The target is an acyl carrier protein from Lentisphaerota, possibly a single domain of it.

Target sequence: MTREEIIAEINSIFVEQFELDPAELTAEKKIFDDLGLDSLDIVDLMIGLQRKFGIPLRQNEEIRKIVTLGDVYEFFVKLAKERPEFAANLKK

Starting antibody Fv, with heavy (H:) and light (L:) chains each numbered sequentially and target residues left unprefixed: VH: DVQLQESGPSLVKPSQTLSLTCSVTGDSISLRYWSWIRKFPGNRLEYMGFVILFFLRFYNPSLKSRISITRDTSKNQYYLDLNSVTTEDTATYYCANLRYGYWGQGTLVTVSA VL: DIVLTQSPATLSVTPGNSVSLSCRASQSINQKLHWYQQKSHESPRLLIKYASESISGIPSRFSGSGSGTDFTLSINSVETEDFGMYFCQQTRGFMFTFGGGTKLEIK

A model of the two together, with the target as the first chain:
Amino acid sequence: MTREEIIAEINSIFVEQFELDPAELTAEKKIFDDLGLDSLDIVDLMIGLQRKFGIPLRQNEEIRKIVTLGDVYEFFVKLAKERPEFAANLKK
Amino acid sequence: DVQLQESGPSLVKPSQTLSLTCSVTGDSISLRYWSWIRKFPGNRLEYMGFVILFFLRFYNPSLKSRISITRDTSKNQYYLDLNSVTTEDTATYYCANLRYGYWGQGTLVTVSA
Amino acid sequence: DIVLTQSPATLSVTPGNSVSLSCRASQSINQKLHWYQQKSHESPRLLIKYASESISGIPSRFSGSGSGTDFTLSINSVETEDFGMYFCQQTRGFMFTFGGGTKLEIK
């Protein structure tokens, strides 16, 4: 998958799961301050993604550093490069 | 119905490790995140941390050097280890899922010589 | 950390009267504030989530309001089973915090 395809898939999940306006989904948006989500929402999203795609992930300190939507994009872009099967499962 | 039950020692000596187990029935621990909270004498509640499958554990920074939260999905249990305890760690310890408001009964742990 | 300050510390009320409990956050948490009840020898019970959202199985006399920094739990026509401790709790960040509690007691 290209970087743009991964971003589009992530955005569609945010729109569907949190009922967000697609126009509000830009890389600089802060997950909590700008998108109005809380830590429970982020954890639920991450659990749901792992269950949906079934890819075992190593514990990653980079998740603690996520502040913006762009940080989410870069996390999954990196994951897709390291685990190509994840990118294929994401489209499903 | 989901039920949580804490188990472990009720008395721990200073400098030892406090170890507790949370047994979960009615749901798989791999499907959710699970927390430990404690209530001190005087009714102050303190969030200790959580664990999730595949992701990082979060620990209260005030406890980060002493706390470990782990899980065993085959037993449907998760665990608290708190190292180097003092009398200030005397509290009622709860396991919980804060998304849905599920709490265990709580277990009083006294730290005393 | 986000500090939650509950007031009053103790509230005495005659059953049948209505009361309001206050929770104030040290910074805006939007509506990410939840209310718990804890009676003696029981675990906490979730009453209200996200400031005002009702919970299945909780009596309708419990309601919540507020956003930003100021939040209120209202109990319309207090019943004898309502006496106990009430805590607010926030989920804005990963470091969850609780208020110091309000004790609701019979007048």
């Amino acid at each position: 998958m290209t970087r743009e395809e991964i971003i589009a898939e992530i955005n569609s999940i945010f729109v569907e799961q949190f009922e967000l306006d697609p126009a509000e989904l830009t890389a600089e948006k802060k997950i909590f301050d700008d998108l109005g989500l809380d830590s429970l929402d982020i954890v639920d999203l991450m659990i749901g993604l792992q269950r949906k795609f079934g890819i075992p992930l190593r514990q990653n300190e980079e998740i603690r550093k996520i502040v913006t939507l762009g940080d989410v994009y870069e996390f999954f872009v990196k994951l897709a490069k390291e685990r190509p099967e994840f990118a294929a499962n994401l489209k499903k | 119905d989901v039920q949580l039950q804490e188990s472990g020692p009720s008395l721990v000596k200073p400098s030892q490790t406090l170890s507790l187990t949370c047994s979960v029935t009615g749901d798989s621990i791999s499907l959710r995140y699970w927390s430990w909270i404690r209530k001190f004498p005087g009714n102050r509640l303190e969030y200790m941390g959580f664990v999730i499958l595949f992701f990082l554990r979060f620990y209260n920074p005030s406890l980060k050097s002493r706390i470990s939260i782990t899980r065993d999905t085959s037993k449907n249990q998760y665990y608290l280890d708190l190292n180097s305890v003092t009398t200030e760690d005397t509290a009622t310890y709860y396991c919980a899922n804060l998304r849905y408001g599920y709490w265990g009964q709580g277990t009083l742990v006294t730290v005393s010589a | 950390d986000i500090v939650l300050t509950q007031s009053p510390a103790t509230l005495s009320v005659t059953p049948g009267n209505s009361v309001s409990l206050s929770c104030r956050a040290s910074q805006s948490i939007n509506q990410k504030l939840h209310w718990y009840q804890q009676k003696s020898h029981e675990s906490p019970r979730l009453l209200i989530k996200y400031a005002s959202e009702s919970i299945s199985g909780i009596p309708s006399r419990f309601s919540g309001s507020g956003s930003g920094t100021d939040f209120t739990l209202s109990i319309n026509s207090v019943e004898t089973e309502d006496f106990g401790m009430y805590f607010c709790q926030q989920t804005r960040g990963f470091m969850f915090t609780f208020g110091g509690g309000t004790k609701l007691e019979i007048k």

All structures and binding effects here are computed, not measured, and may be mistaken.

## Design 1: H:Phe50 and H:Leu53

In the starting design, our first reference, H:Phe50 rests against Val43 and H:Leu53 grazes Gln50. What does H:F50L + H:L53K do?

Result: The variant is a poorer predicted binder, with no reliable pose. A smaller side chain may cover Val43 less well, or the new charge may be unwelcome; the effects cannot be separated.

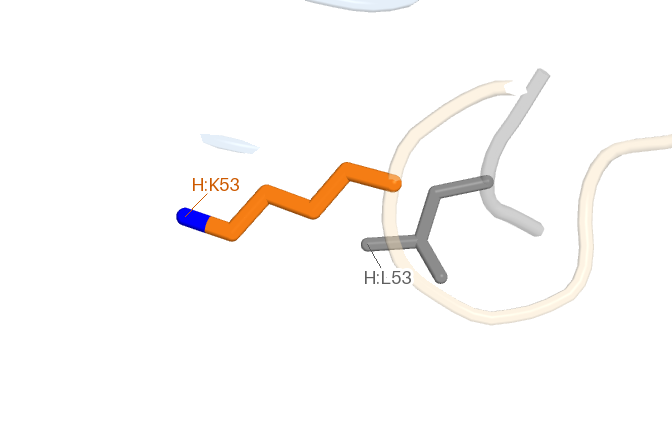
H:L53K, with no target residue near enough to draw; close-ups show old side chains in gray, new ones in orange and target residues in blue. The close-ups each come from a single predicted structure, whose polar contacts are dashed; a bond that most other predictions lack is treated as absent in the text.

## Design 2: L:Gly93 and L:Phe94

In CDR-L3, the L:Gly93 backbone hydrogen-bonds to Ser39, while L:Phe94 contacts Ser39, Ile42 and Val43. How does L:G93D + L:F94L fare?

Result: It is more likely to bind, by the model, and becomes the reference. L:Leu94 touches Ser39 and supplies a backbone hydrogen bond to it, while L:Asp93 lies lightly against Ser39 and Arg64. An acid near that arginine may help, as may the smaller leucine.

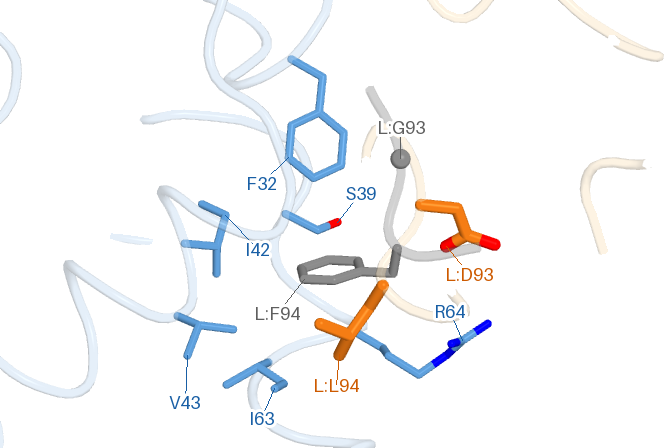
L:G93D + L:F94L beside Ser39, Ile42, Val43 and Arg64.

## Design 3: H:Leu56, H:Leu98 and L:Arg92

H:Leu56 lies against Met46, Gln50 and Ile63, and H:Leu98 brushes Leu40. L:Arg92 contacts Phe32, forms a salt bridge with Asp33 and bonds to Ser39 through its backbone. What follows from H:L56P + H:L98H + L:R92S?

Result: This is a much poorer predicted binder, and the model finds no convincing pose. Proline may distort CDR-H2 and serine may be too short to cover Phe32, but no substitution is tested alone.

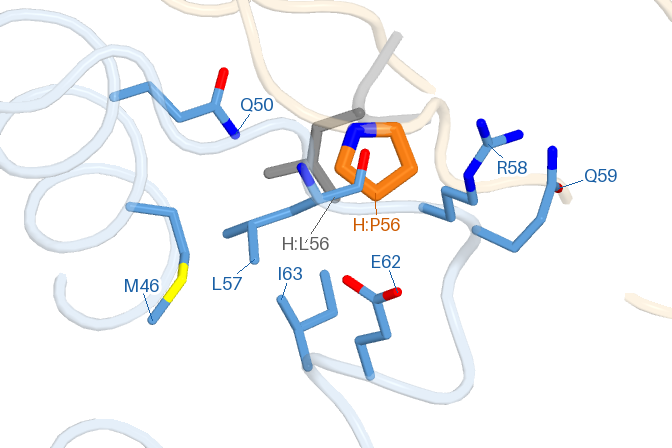
H:L56P, overlaid on the reference pose, near Met46, Gln50 and Ile63.

## Design 4: H:Phe55

H:Phe55 now only skims Leu57. What happens with the larger ring of H:F55W?

Result: The substitution is expected to hurt. Tryptophan reaches Gln50, Pro56, Leu57 and Arg58, so the wider contact does not explain the outcome.

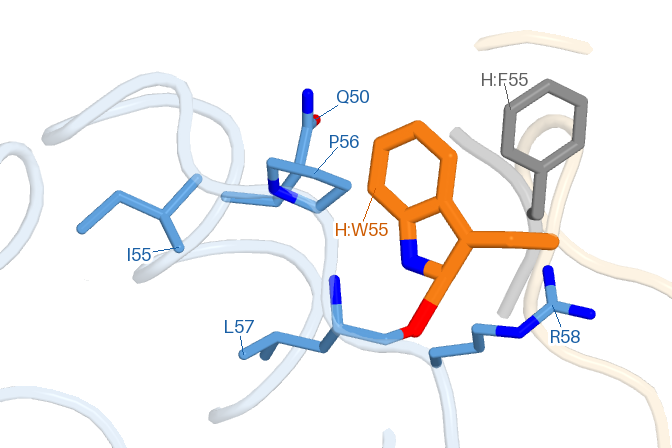
H:F55W beside Gln50, Pro56, Leu57 and Arg58.

## Design 5: H:Arg99

In CDR-H3, H:Arg99 forms salt bridges with Asp41 and Asp44, rests on Leu40 and hydrogen-bonds to its backbone. What is the effect of H:R99Q?

Result: Binding is far less likely, by the model, and no dependable pose emerges. Glutamine is shorter and neutral, so this acidic patch probably needs arginine's charge and reach.

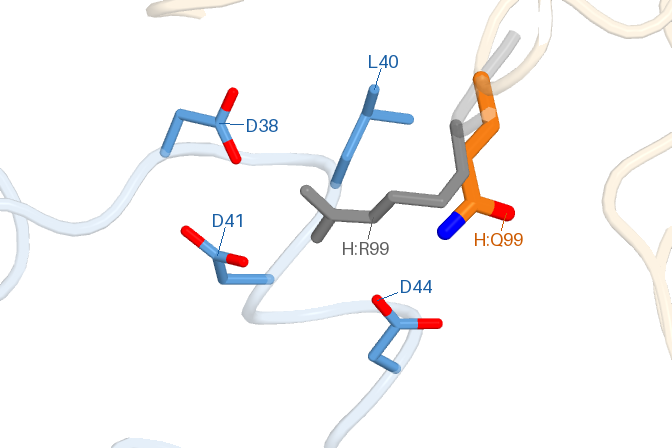
H:R99Q near Asp38, Leu40, Asp41 and Asp44.

## Design 6: H:Leu31, H:Tyr33 and H:Arg57

H:Leu31 leans on Arg51, H:Tyr33 covers Leu40, Val43 and Ile47, and H:Arg57 grazes Gln59 and Asn60. How does H:L31D + H:Y33Q + H:R57T compare?

Result: It is a better predicted binder and the new reference. H:Asp31 adds a salt bridge to Arg51, H:Gln33 keeps the Val43 contact, and the H:Thr57 backbone bonds to Asn60. Elsewhere, L:Asn30 gains a hydrogen bond to Asp33. The charge pairing is a plausible contributor, though the credit belongs to the set.

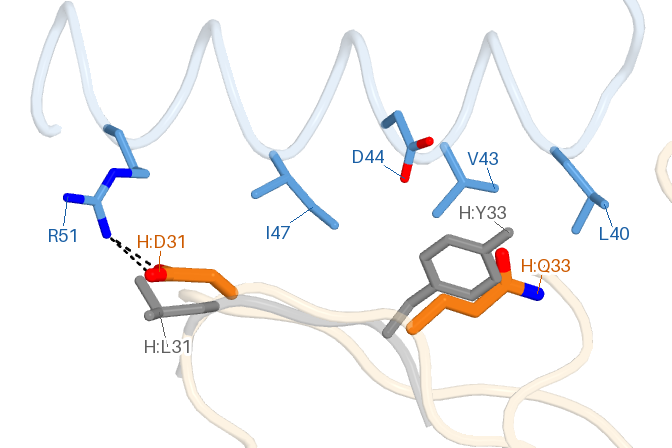
H:L31D + H:Y33Q with Leu40, Val43, Asp44, Ile47 and Arg51.

## Design 7: L:Lys32

L:Lys32 hydrogen-bonds to the Gly36 backbone and lies against Asp38. What does L:K32A change?

Result: The model finds binding about as likely as before, and the reference stays. Alanine keeps the Asp38 contact without the hydrogen bond, suggesting that the bond contributes little.

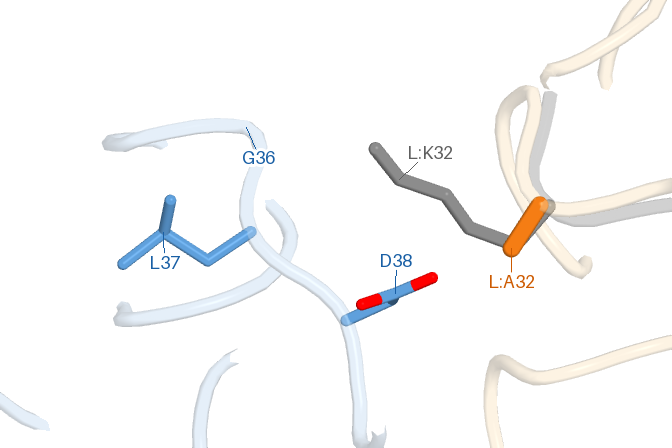
L:K32A beside Gly36, Leu37 and Asp38.

## Design 8: H:Phe50, L:Lys32 and L:Arg92

H:Phe50 touches Val43, L:Lys32 meets Gly36 and Asp38, and L:Arg92 engages Phe32, Asp33 and Ser39. What comes of H:F50W + L:K32P + L:R92V?

Result: Together they are expected to hurt badly. The new residues still touch Val43, Asp38 and Phe32, respectively, but the Gly36 bond and Asp33 salt bridge disappear. CDR-H2 also loses its contacts with Met46 and Ile63. Tryptophan's bulk or proline's rigidity may shift the fit.

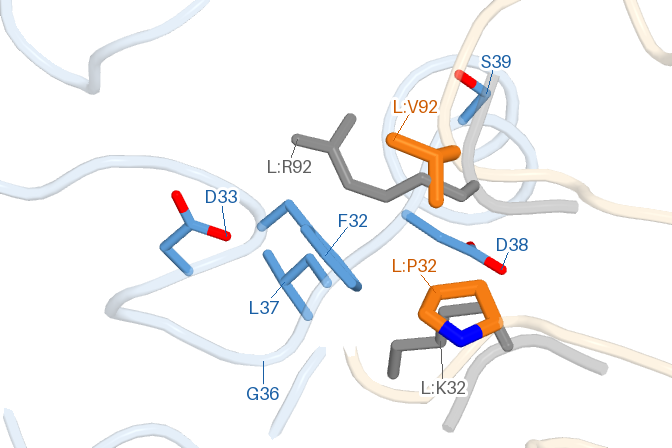
L:K32P + L:R92V near Phe32, Asp33, Gly36, Asp38 and Ser39.

## Design 9: L:Arg92

L:Arg92 lies on Phe32 and pairs with Asp33. How does the uncharged ring of L:R92Y perform?

Result: The variant is an equally good predicted binder and is not carried forward. Tyrosine keeps the Phe32 contact and Ser39 backbone bond, and hydrogen-bonds to Asp33. A positive charge seems optional here.

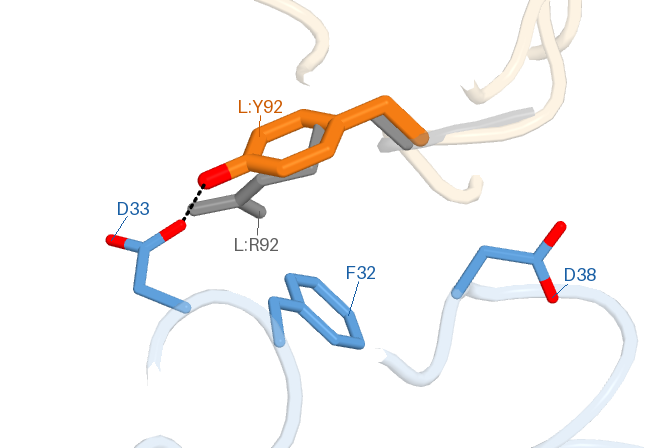
L:R92Y beside Phe32, Asp33 and Asp38.

## Design 10: H:Phe54 and L:Phe96

H:Phe54 rests on Gln50 and Pro56, and L:Phe96 on Ser39 and Leu40. What does H:F54D + L:F96M do?

Result: The design is less likely to bind, by the model. H:Asp54 makes no lasting contact, and L:Met96 retains only Leu40. The CDR-L3 backbone bonds to Ser39 move from L:Arg92 and L:Leu94 to L:Thr91 and L:Asp93. From this pair alone, either lost ring could be responsible.

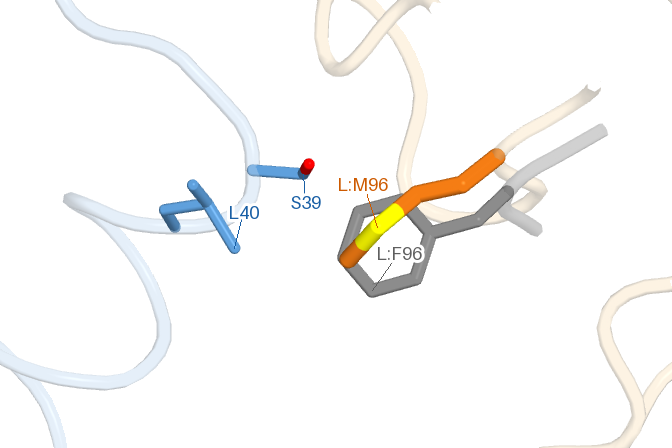
L:F96M beside Ser39 and Leu40.

## Design 11: H:Phe58 and L:Asn30

H:Phe58 contacts Asn60, and L:Asn30 hydrogen-bonds to Asp33. Where does H:F58Y + L:N30Q lead?

Result: The pair is expected neither to help nor to hurt, so the reference stands. H:Tyr58 touches and hydrogen-bonds to Arg64, while L:Gln30 bonds to the Phe32 backbone. These may simply be even trades.

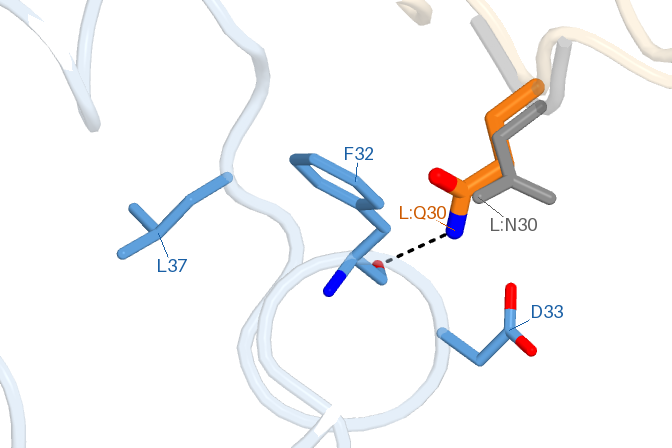
L:N30Q near Phe32, Asp33 and Leu37.

## Design 12: H:Leu56

H:Leu56 makes hydrophobic contact with Met46 and Ile63. What happens with the smaller, polar residue of H:L56T?

Result: This better predicted binder takes over as the reference. Threonine hydrogen-bonds to Gln50 and the Leu57 backbone, and nestles against Leu57. Nearby, H:Leu53 gains contact with Ile47 and Gln50, and H:Phe54 with Gly54, though H:Ile52 leaves Val43. The hydroxyl probably helps seat CDR-H2 by satisfying these polar groups.

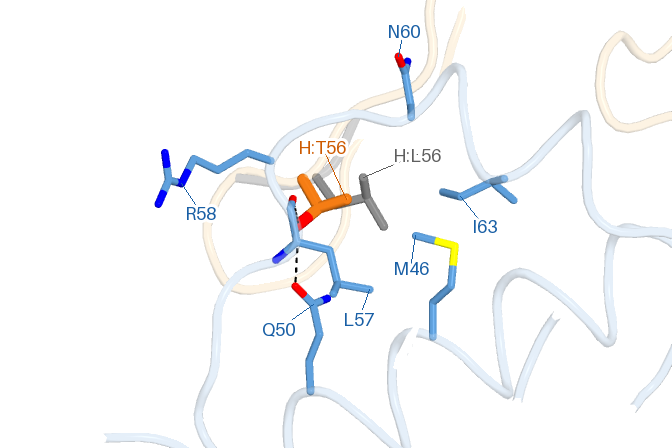
H:L56T among Met46, Gln50, Leu57 and Ile63.

## Design 13: H:Phe54 and H:Phe55

H:Phe54 now spans Gln50, Gly54, Ile55 and Pro56, whereas H:Phe55 has no persistent contact. How does H:F54D + H:F55W fare?

Result: Binding is about equally likely, by the model, and the reference is kept. Aspartate again holds no contact, but H:Trp55 hydrogen-bonds to Gln50 and rests on Pro56. Tryptophan may stand in for the lost ring, or that ring may matter little.

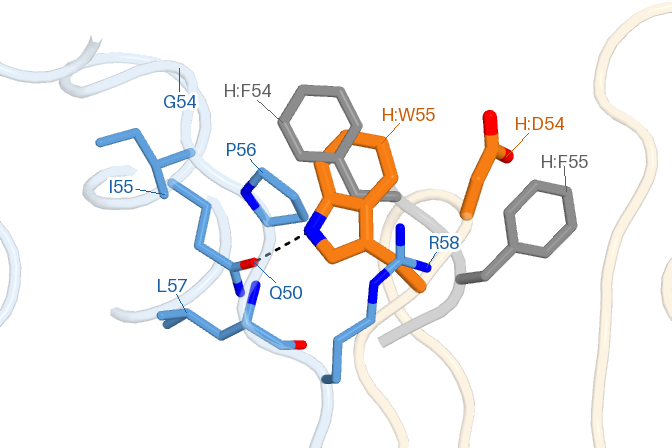
H:F54D + H:F55W near Gln50, Gly54, Ile55 and Pro56.

## Design 14: H:Phe55, L:Lys32 and L:Arg92

H:Phe55 is largely free of the target, L:Lys32 meets Gly36 and Asp38, and L:Arg92 engages Phe32, Asp33 and Ser39. What about H:F55W + L:K32A + L:R92K?

Result: Neither a better nor a poorer predicted binder, it leaves the reference in place. H:Trp55 finds no steady partner, L:Ala32 keeps Asp38, and L:Lys92 keeps Phe32 and Ser39. The Gly36 bond and Asp33 salt bridge both vanish, so their loss probably does not explain Design 8 by itself.

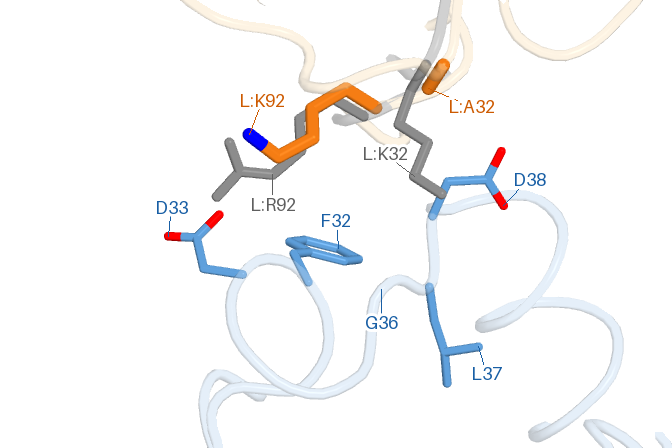
L:K32A + L:R92K beside Phe32, Asp33, Gly36 and Asp38.

## Design 15: L:Phe96

L:Phe96 sits against Ser39 and Leu40. What does L:F96M do alone?

Result: It is expected to hurt. Methionine touches only Leu40, the backbone bonds to Ser39 rearrange as in Design 10, and L:Asp93 loses a salt bridge with Arg64. The rigid ring probably braces CDR-L3, and its removal could account for that earlier outcome too.

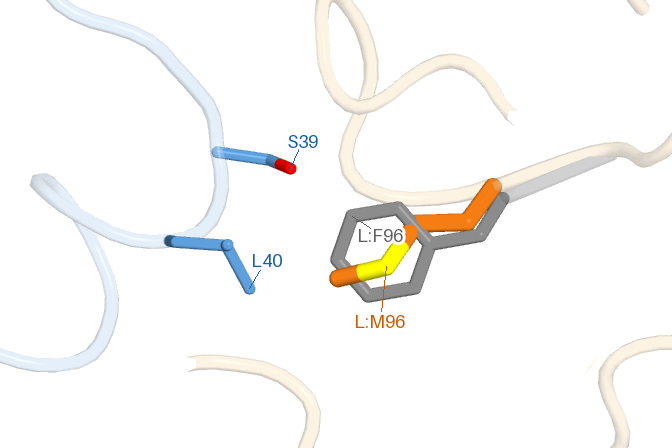
L:F96M next to Ser39 and Leu40.

## Design 16: H:Phe55

H:Phe55 has no stable partner in this reference. What is the effect of H:F55W alone here?

Result: The model sees no real change in the likelihood of binding, and the substitution is not kept. Tryptophan merely brushes Arg58. The contrast with Design 4 suggests that its effect depends on the surrounding residues.

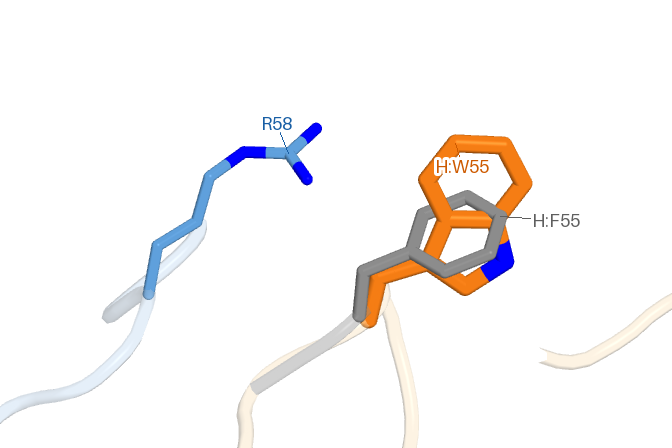
H:F55W near Arg58.

## What the target wants

The best design overall is Design 12, carrying H:L31D + H:Y33Q + H:L56T + H:R57T + L:G93D + L:F94L. It is a far better predicted binder than the start, with a moderately confident interface.

Final sequence: VH: DVQLQESGPSLVKPSQTLSLTCSVTGDSISDRQWSWIRKFPGNRLEYMGFVILFFTTFYNPSLKSRISITRDTSKNQYYLDLNSVTTEDTATYYCANLRYGYWGQGTLVTVSA VL: DIVLTQSPATLSVTPGNSVSLSCRASQSINQKLHWYQQKSHESPRLLIKYASESISGIPSRFSGSGSGTDFTLSINSVETEDFGMYFCQQTRDLMFTFGGGTKLEIK

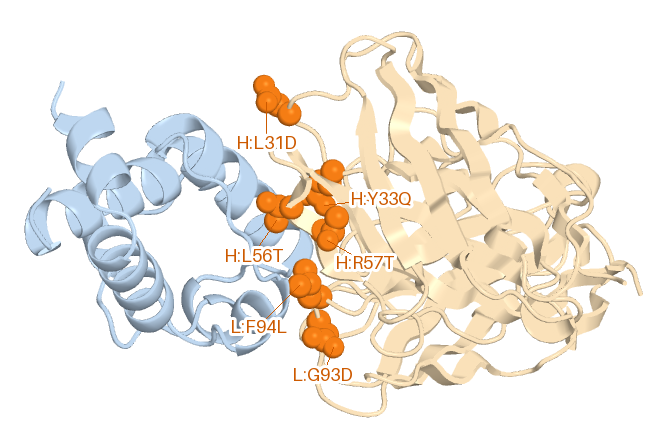
The final complex, with the target in pale blue, the binder in pale orange and side chains that differ from the start as orange spheres.

Single substitutions give the firmest lessons. The predictions favor arginine at H:99 against Asp41 and Asp44, an aromatic ring at L:96 against Ser39 and Leu40, and a small hydroxyl side chain at H:56 for Gln50 and the Leu57 backbone.

With less certainty, since they arrived in groups, the predictions favor acids at H:31 and L:93 facing Arg51 and Arg64. Alongside them come H:Gln33, which ends up bonding to Asp44 and the Leu40 backbone, H:Thr57 at Asn60, and L:Leu94 against Ser39, Ile63 and Arg64. Hydrophobic H:Phe50, H:Ile52 and H:Leu53 cover the helix face bearing Val43, Met46 and Ile47, while L:Tyr50 and L:Thr91 hydrogen-bond to Asp38, although those light-chain residues were never varied.

There is latitude at L:32, which accepts alanine, and at L:92, where arginine, tyrosine and lysine all cover Phe32. The predictions argue against neutralizing H:Arg99, removing the L:Phe96 ring or enlarging H:Phe55 just to add contact. Replacements for H:Phe50, prolines at H:56 or L:32, and short side chains at L:92 also warrant caution, though they appeared only in combinations that made poorer predicted binders.